# Shaping a minibinder against a manganese transport regulator

The surface covered by this binder lies on the manganese transport regulator of a Micrarchaeota archaeon. It is a patch of hydrophobic side chains, mostly on helices, with charged residues around its rim. The binder is a 71-residue protein with three helices.

Target sequence: MSINESRQDYVRAIFVLSERNQEVRSKDLVSYLEVKKNTVSHMLSALRDEGFVSFQNYGSISLTKKGLLLAKQLTAKHRLIELFLTKVLKRNPSEVHDEACKLEHDFSEDSLKEMKKLLGNPSLDPHGKPISV

Starting binder: SSERIKEIAKILRRRYSPKELNDFIDRLLEELEKVKGSSEATDYRIALIILMKAAGKVDDDRVKRVKKILS

Predicted structure:
Amino acid sequence: MSINESRQDYVRAIFVLSERNQEVRSKDLVSYLEVKKNTVSHMLSALRDEGFVSFQNYGSISLTKKGLLLAKQLTAKHRLIELFLTKVLKRNPSEVHDEACKLEHDFSEDSLKEMKKLLGNPSLDPHGKPISV
Amino acid sequence: SSERIKEIAKILRRRYSPKELNDFIDRLLEELEKVKGSSEATDYRIALIILMKAAGKVDDDRVKRVKKILS
């Protein structure tokens, strides 16, 4: 996994965890991403320095405006790929998360637009969640 | 466009084996044969084109079935 791909995974993870209406801390990322605490700490510092995250009171983590825009793009890409895997490739909806994570870094914006057209410009992913957030 | 279809096919070829890609083709053919002539078939036709490009070498029987459905 490249450094850019790892940063993308963290930004999307923070967004997903924040949608659960919970305070996001490094320990939540440790659990969600299944990585070590020191790895999470290093990455969060890098993401803050690059302008994607900010640290809040009591150690919580939030996305900046820049981070939120990226997170929404990455979430839409991920959900669209999950729909392709289930609808077209007939993969089990319970298995597609990890496959989509691996594929999402390979798609260009233009290839993603073509995939969206292929699927009939869908609004919902296989789990009933909105693709555009 | 044809170029974006080729890009998607390259991604799938990198991710899936030829056997898996041919299995996906077979599943799509079965679904298309059930829904022949319906509005649902259009979406799956483009997907079938992508999978054929990704698999590269597809046996003559599958090629014949694909051509019949896409005609």
């Amino acid at each position: 996994m490249s450094i850019n791909e790892s940063r993308q995974d963290y930004v999307r993870a923070i967004f997903v965890l924040s949608e659960r209406n919970q305070e996001v801390r490094s320990k939540d990322l440790v659990s969600y991403l299944e990585v070590k605490k020191n790895t999470v700490s290093h990455m969060l510092s890098a993401l803050r320095d690059e302008g994607f995250v900010s640290f809040q009171n009591y150690g919580s983590i939030s996305l900046t405006k820049k981070g939120l825009l990226l997170a929404k793009q990455l979430t839409a890409k991920h959900r669209l790929i999950e729909l392709f895997l289930t609808k077209v490739l007939k993969r089990n909806p319970s298995e597609v998360h990890d496959e989509a994570c691996k594929l999402e870094h390979d798609f260009s914006e233009d290839s993603l637009k073509e995939m969206k057209k292929l699927l009939g410009n869908p609004s919902l992913d296989p789990h009933g969640k909105p693709i555009s957030v | 466009s044809s170029e974006r279809i080729k890009e998607i096919a390259k991604i799938l070829r990198r991710r899936y084996s030829p056997k898996e890609l041919n299995d996906f083709i077979d599943r799509l053919l079965e679904e298309l044969e059930k829904v022949k002539g319906s509005s649902e078939a259009t979406d799956y036709r483009i997907a079938l084109i992508i999978l054929m490009k990704a698999a590269g070498k597809v046996d003559d029987d599958r090629v014949k079935r694909v051509k019949k459905i896409l005609s």

All structures and binding effects described here came from computation, not experiment.

At the start, binder helix 1 lay across target Phe84, Phe107 and Glu114. Helix 2 ran beside the target's Leu89, Lys90 and Arg91, and helix 3 covered its Val88, Leu89 and Leu118. Each trial altered the reference, meaning the best binder so far, and was compared with it.

## The basic loop and the Phe107 patch

Trial 1 changed arginine 27 to tyrosine and leucine 28 to tyrosine, a pair predicted to be strongly deleterious. On helix 2, Arg27 had sat near the like charge of target Arg91, while Leu28 had grazed target Val88. The variant had no reliable binding pose. Two large rings may have been hard to accommodate, but neither could be blamed individually.

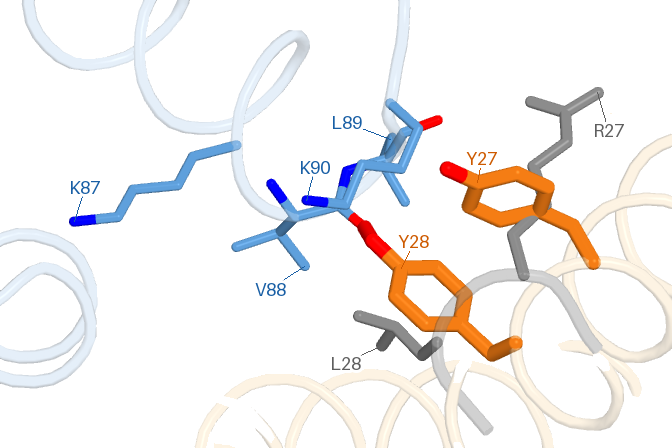
Arginine 27 and leucine 28 to tyrosine near target Val88, Leu89 and Lys90, with old side chains gray, new ones orange and target residues blue. The close-ups each come from a single predicted structure, whose polar contacts are dashed; a bond that most other predictions lack is treated as absent in the text.

Trial 2 combined isoleucine 11 to asparagine with arginine 14 to tryptophan, and the predicted effect was strongly deleterious. Ile11 had packed against target Asp106 and Phe107, and Arg14 had just reached Asp106. No dependable pose emerged. A polar amide is a poor partner for a phenyl ring, though losing a positive charge near the aspartate could also have mattered.

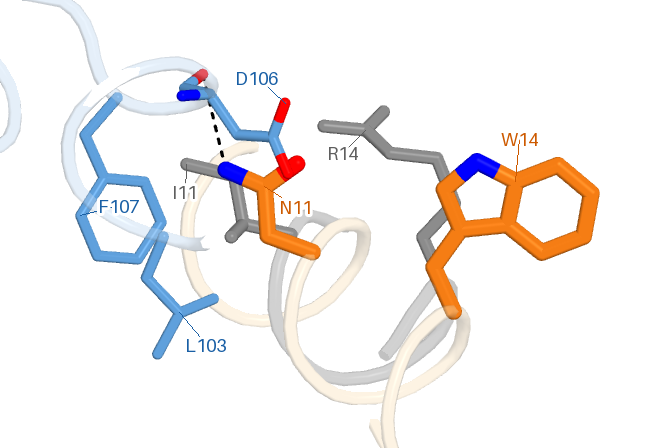
Isoleucine 11 to asparagine and arginine 14 to tryptophan beside target Leu103, Asp106 and Phe107.

In trial 3, arginine 27 to glutamate was predicted to be deleterious. Reversing the charge might have turned repulsion from target Arg91 into attraction, but the model could no longer place the binder with confidence. The contacts did not explain why.

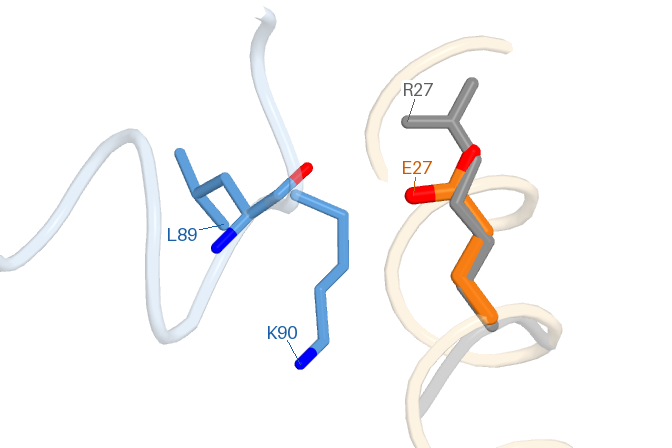
Arginine 27 to glutamate near target Leu89 and Lys90, with the variant laid onto the earlier pose.

## Around Glu114 and along helix 1

Trial 4 paired serine 1 to tyrosine with isoleucine 46 to phenylalanine and was predicted to be deleterious. Ser1 had made a backbone hydrogen bond to target Glu114, which Tyr1 only brushed. On helix 3, Phe46 rested on target Leu118 as Ile46 had, so the larger ring found no new partner.

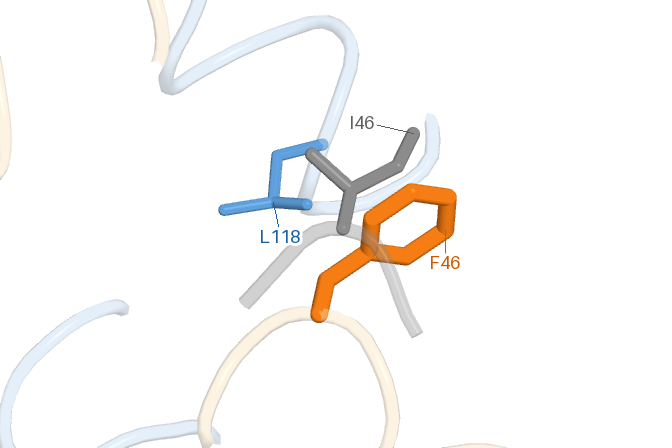
Isoleucine 46 to phenylalanine against target Leu118.

Isoleucine 5 to valine and isoleucine 11 to lysine, in trial 5, were together predicted to be strongly deleterious. Ile5 had hardly met target Glu114, whereas Ile11 had packed on the target's Asp106 and Phe107. The pose became uncertain. As in trial 2, a polar side chain had replaced Ile11, suggesting a need for hydrophobic packing there, although neither trial isolated that change.

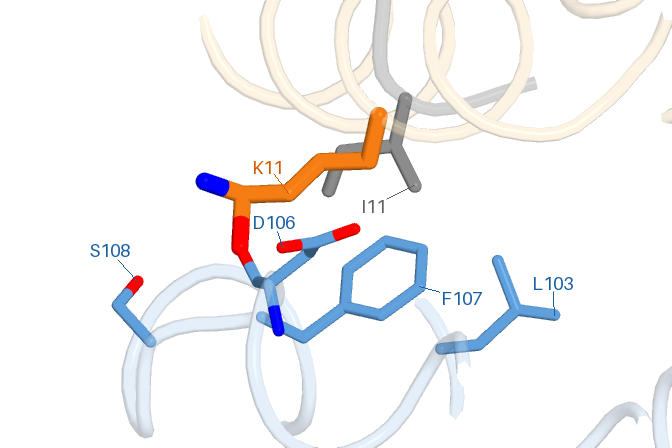
Isoleucine 11 to lysine near target Leu103, Asp106, Phe107 and Ser108.

Trial 6 changed isoleucine 46 to arginine, which was predicted to be beneficial. Where Ile46 had packed on target Leu118, Arg46 formed a salt bridge with target Glu114. A long, positive side chain apparently suited this boundary between hydrophobic and acidic surface. The variant became the reference.

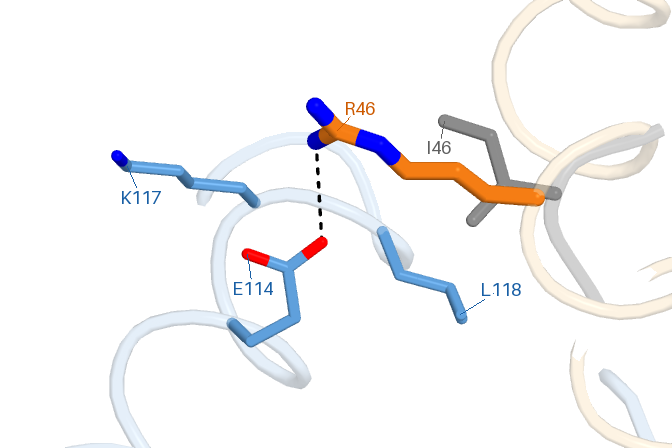
Isoleucine 46 to arginine beside target Glu114, Lys117 and Leu118.

For trial 7, arginine 4 to glutamate with leucine 12 to tyrosine, the prediction was neutral. Arg4 had packed on target Asp110 and Glu114, near the like charge of target Lys117; Glu4 instead faced a like charge in Glu114. Tyr12 traded Leu12's contact with target Phe84 for the target's Leu85, Leu89 and Leu103. The pose shifted, with gains and losses that may have cancelled, and neither change was kept.

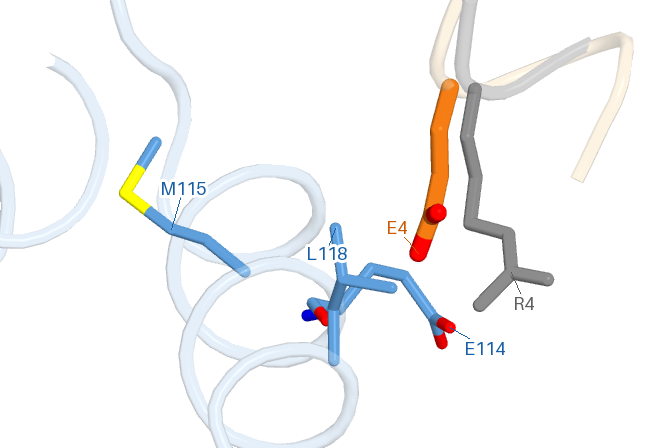
Arginine 4 to glutamate near target Glu114, Met115 and Leu118, with the old binder laid onto the new pose.

Trial 8 took glutamate 7 to glycine, with a deleterious predicted effect. Glu7 had hydrogen-bonded to target Ser108 and packed on target Ser111, while Gly7 made only faint contact. The lost hydrogen bond was a plausible cause, as was glycine's tendency to loosen a helix.

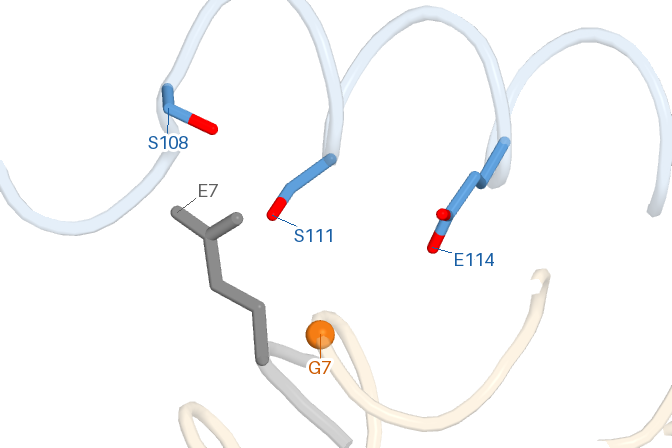
Glutamate 7 to glycine opposite target Ser108, Ser111 and Glu114.

## The two flanks of the hydrophobic patch

Serine 1 to tyrosine and glutamate 31 to histidine were predicted to be neutral in trial 9. In this reference Ser1 only grazed target Glu114, and so did Tyr1. On helix 2, His31 leaned on target Lys90 as Glu31 had. The contacts were much the same, and the reference stayed.

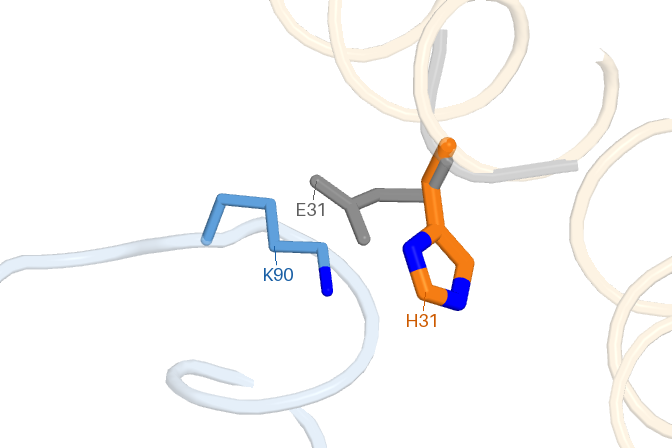
Glutamate 31 to histidine beside target Lys90.

Trial 10 introduced isoleucine 11 to valine and phenylalanine 24 to tryptophan, a combination predicted to be beneficial. Val11 preserved the packing on target Asp106 and Phe107 with a smaller hydrophobic group. Trp24 retained Phe24's contacts with target Leu89 and Arg91 and added a hydrogen bond to the Leu89 backbone, which a phenyl ring cannot donate. The pose also shifted, bringing binder Ile8 onto target Phe84 and Met115. Credit could not be divided, and both changes entered the reference.

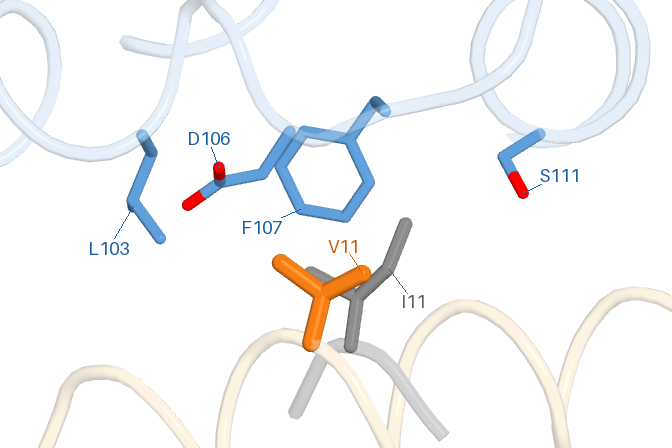
Isoleucine 11 to valine among target Leu103, Asp106, Phe107 and Ser111.

Arginine 4 to alanine, in trial 11, was predicted to be neutral. Arg4 had lain against target Asp110 and Glu114. Ala4 kept only the latter contact, and binder Ile5 also settled against Glu114. The arginine seemed dispensable, but removing it offered no advantage, so it stayed.

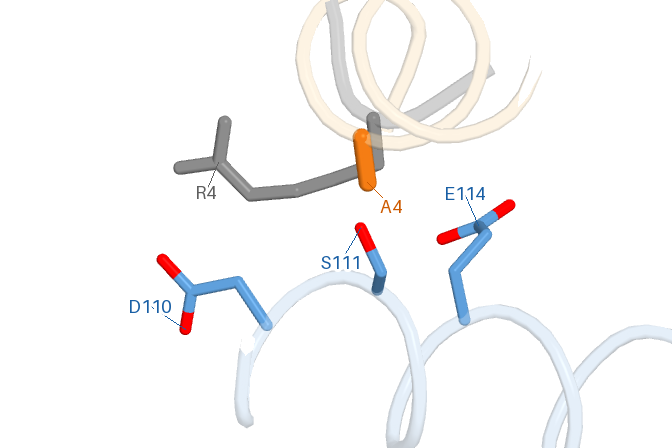
Arginine 4 to alanine near target Asp110, Ser111 and Glu114.

Trial 12 changed isoleucine 5 to leucine and glutamate 20 to glutamine, for a neutral prediction. Ile5 had skimmed target Glu114 and Leu118, and Leu5 skimmed only Leu118. Neither residue at binder position 20 had a steady target contact. These mild, peripheral changes were left behind.

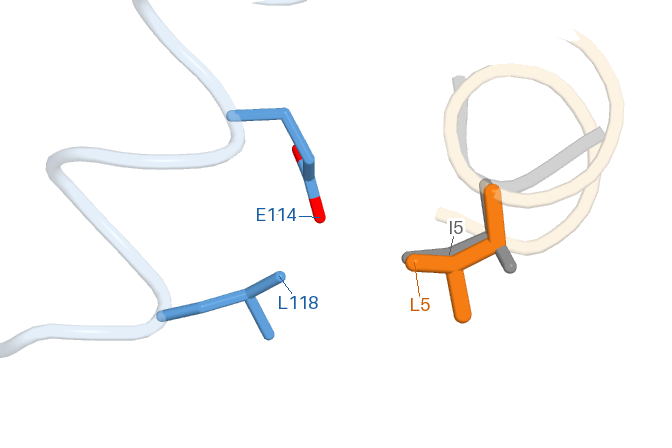
Isoleucine 5 to leucine near target Glu114 and Leu118.

## The Val88–Leu89 ridge and the acidic edge

In trial 13, arginine 4 to lysine with alanine 47 to leucine was predicted to be strongly deleterious. Lys4 kept Arg4's packing and added a salt bridge to target Asp110. On helix 3, Ala47 had sat against target Leu89, whereas Leu47 met the target's Phe84, Val88 and Leu119. Binder Ile8 lost target Phe84, and binder Leu28 lost target Lys90, so the added bulk may have disturbed the surrounding fit.

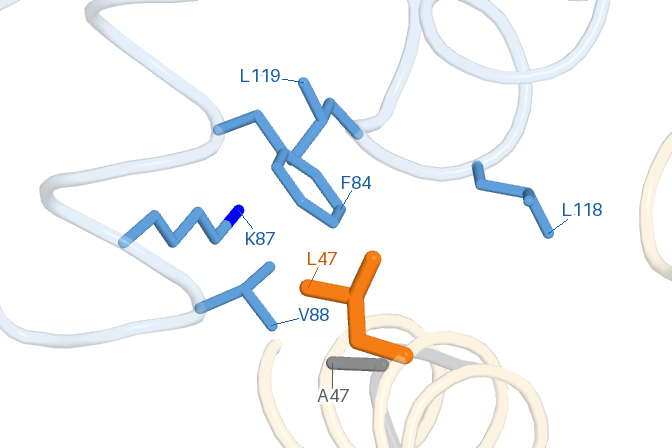
Alanine 47 to leucine among target Phe84, Val88, Leu118 and Leu119, with the old binder laid onto the new pose.

Trial 14 tested arginine 4 to lysine alone, and it was predicted to be neutral. Both side chains packed on target Asp110 and Glu114. The change was not kept, but it pointed to Leu47 as the likely source of the preceding penalty.

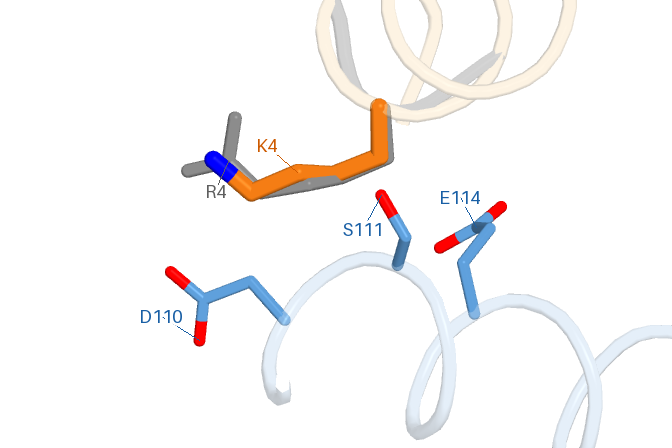
Arginine 4 to lysine beside target Asp110, Ser111 and Glu114.

A strongly deleterious effect was predicted for trial 15, alanine 47 to arginine. In place of Ala47's contact with target Leu89, Arg47 packed on target Val88 and hydrogen-bonded to the backbone of target Lys87. It also approached the like charge of target Lys90, from which binder Leu28 and Tyr44 came away. Since leucine had also fared badly, size was probably the shared problem.

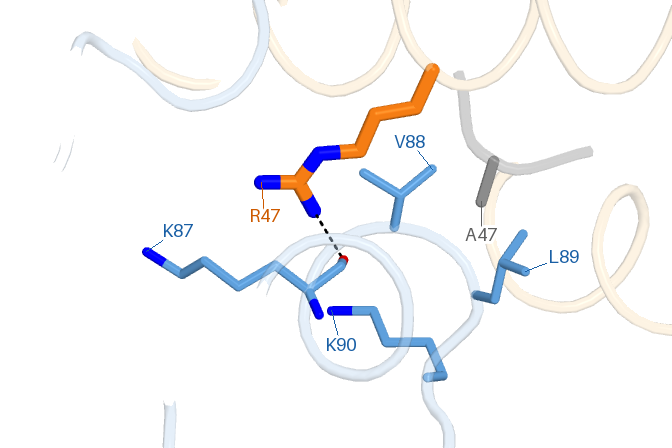
Alanine 47 to arginine near target Lys87, Val88, Leu89 and Lys90.

Trial 16, isoleucine 5 to leucine by itself, was predicted to be neutral. Both isomers made only glancing contact with target Glu114 and Leu118, leaving little for their different shapes to affect. The reference was unchanged.

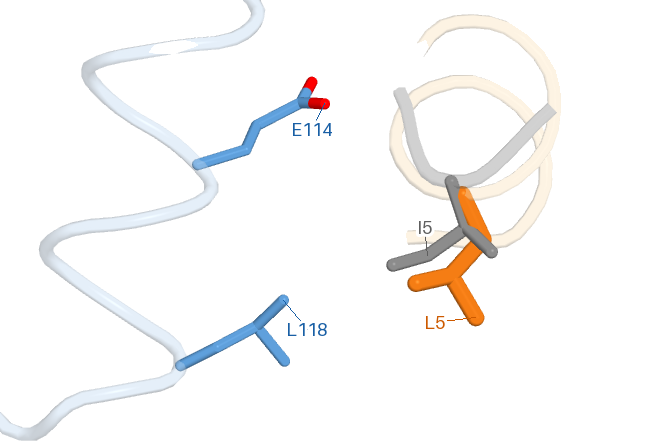
Isoleucine 5 to leucine, alone, near target Glu114 and Leu118.

Trial 17 combined tryptophan 24 to alanine with arginine 46 to lysine and was predicted to be beneficial. Ala24 still packed on target Leu89, but gave up Trp24's hydrogen bond and its contact with target Arg91. Arg46 had by then lost its salt bridge and only brushed target Val88 and Leu118. Lys46 restored the bridge to target Glu114 while packing on Leu118. That dual contact may have helped, though neither change was tested alone. Both were kept.

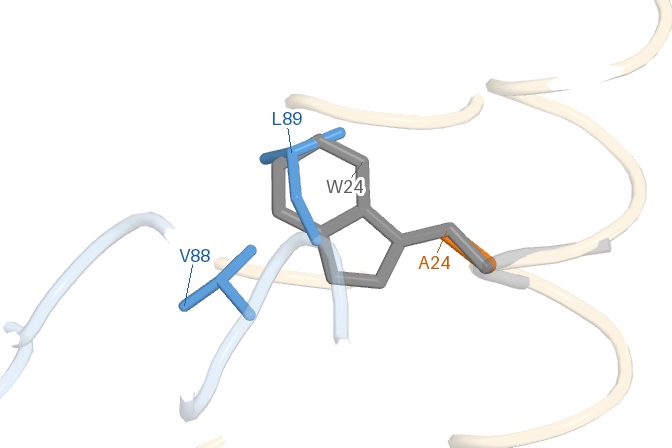
Tryptophan 24 to alanine near target Val88 and Leu89, with the old binder laid onto the new pose.

## What this surface asks of a binder

The design from trial 17 was the best overall, with a confidently modelled interface and a large predicted improvement over the start. Its net changes were isoleucine 11 to valine, phenylalanine 24 to alanine and isoleucine 46 to lysine.

Final binder: SSERIKEIAKVLRRRYSPKELNDAIDRLLEELEKVKGSSEATDYRKALIILMKAAGKVDDDRVKRVKKILS

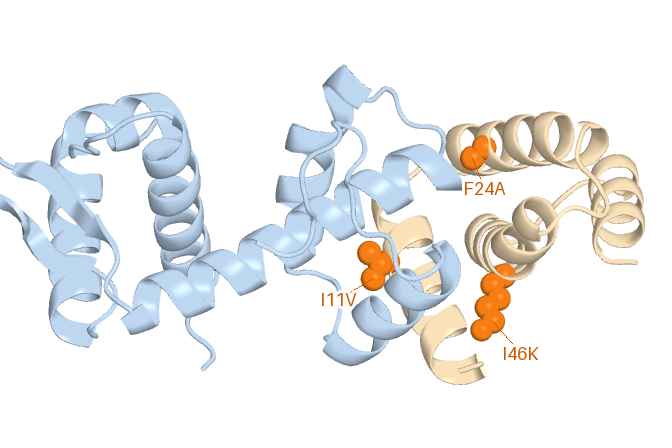
The final complex, with the target pale blue, the binder pale orange and side chains that differ from the start as orange spheres.

The predictions favored a hydrophobic center, in which binder Ile8, Val11, Leu12, Tyr16 and Leu51 covered the target's Phe84, Val88, Leu89 and Phe107. They favored valine or isoleucine at position 11 and a small side chain at 47. Position 24 needed no aromatic ring, at least alongside Lys46.

At the rim, they favored lysine or arginine at binder position 46, within reach of target Glu114, and Glu7 for hydrogen bonds to target Ser108 and Ser111. The final model also paired binder Arg14 and Arg15 with target Asp106, binder Glu20 with target Arg91, and binder Glu31 with target Lys90, though no trial isolated these bridges. Binder positions 4 and 5 tolerated the changes tested alone.

The predictions argued against bulk at binder position 47, glycine at 7, glutamate at 27 and, less directly, polar side chains at 11.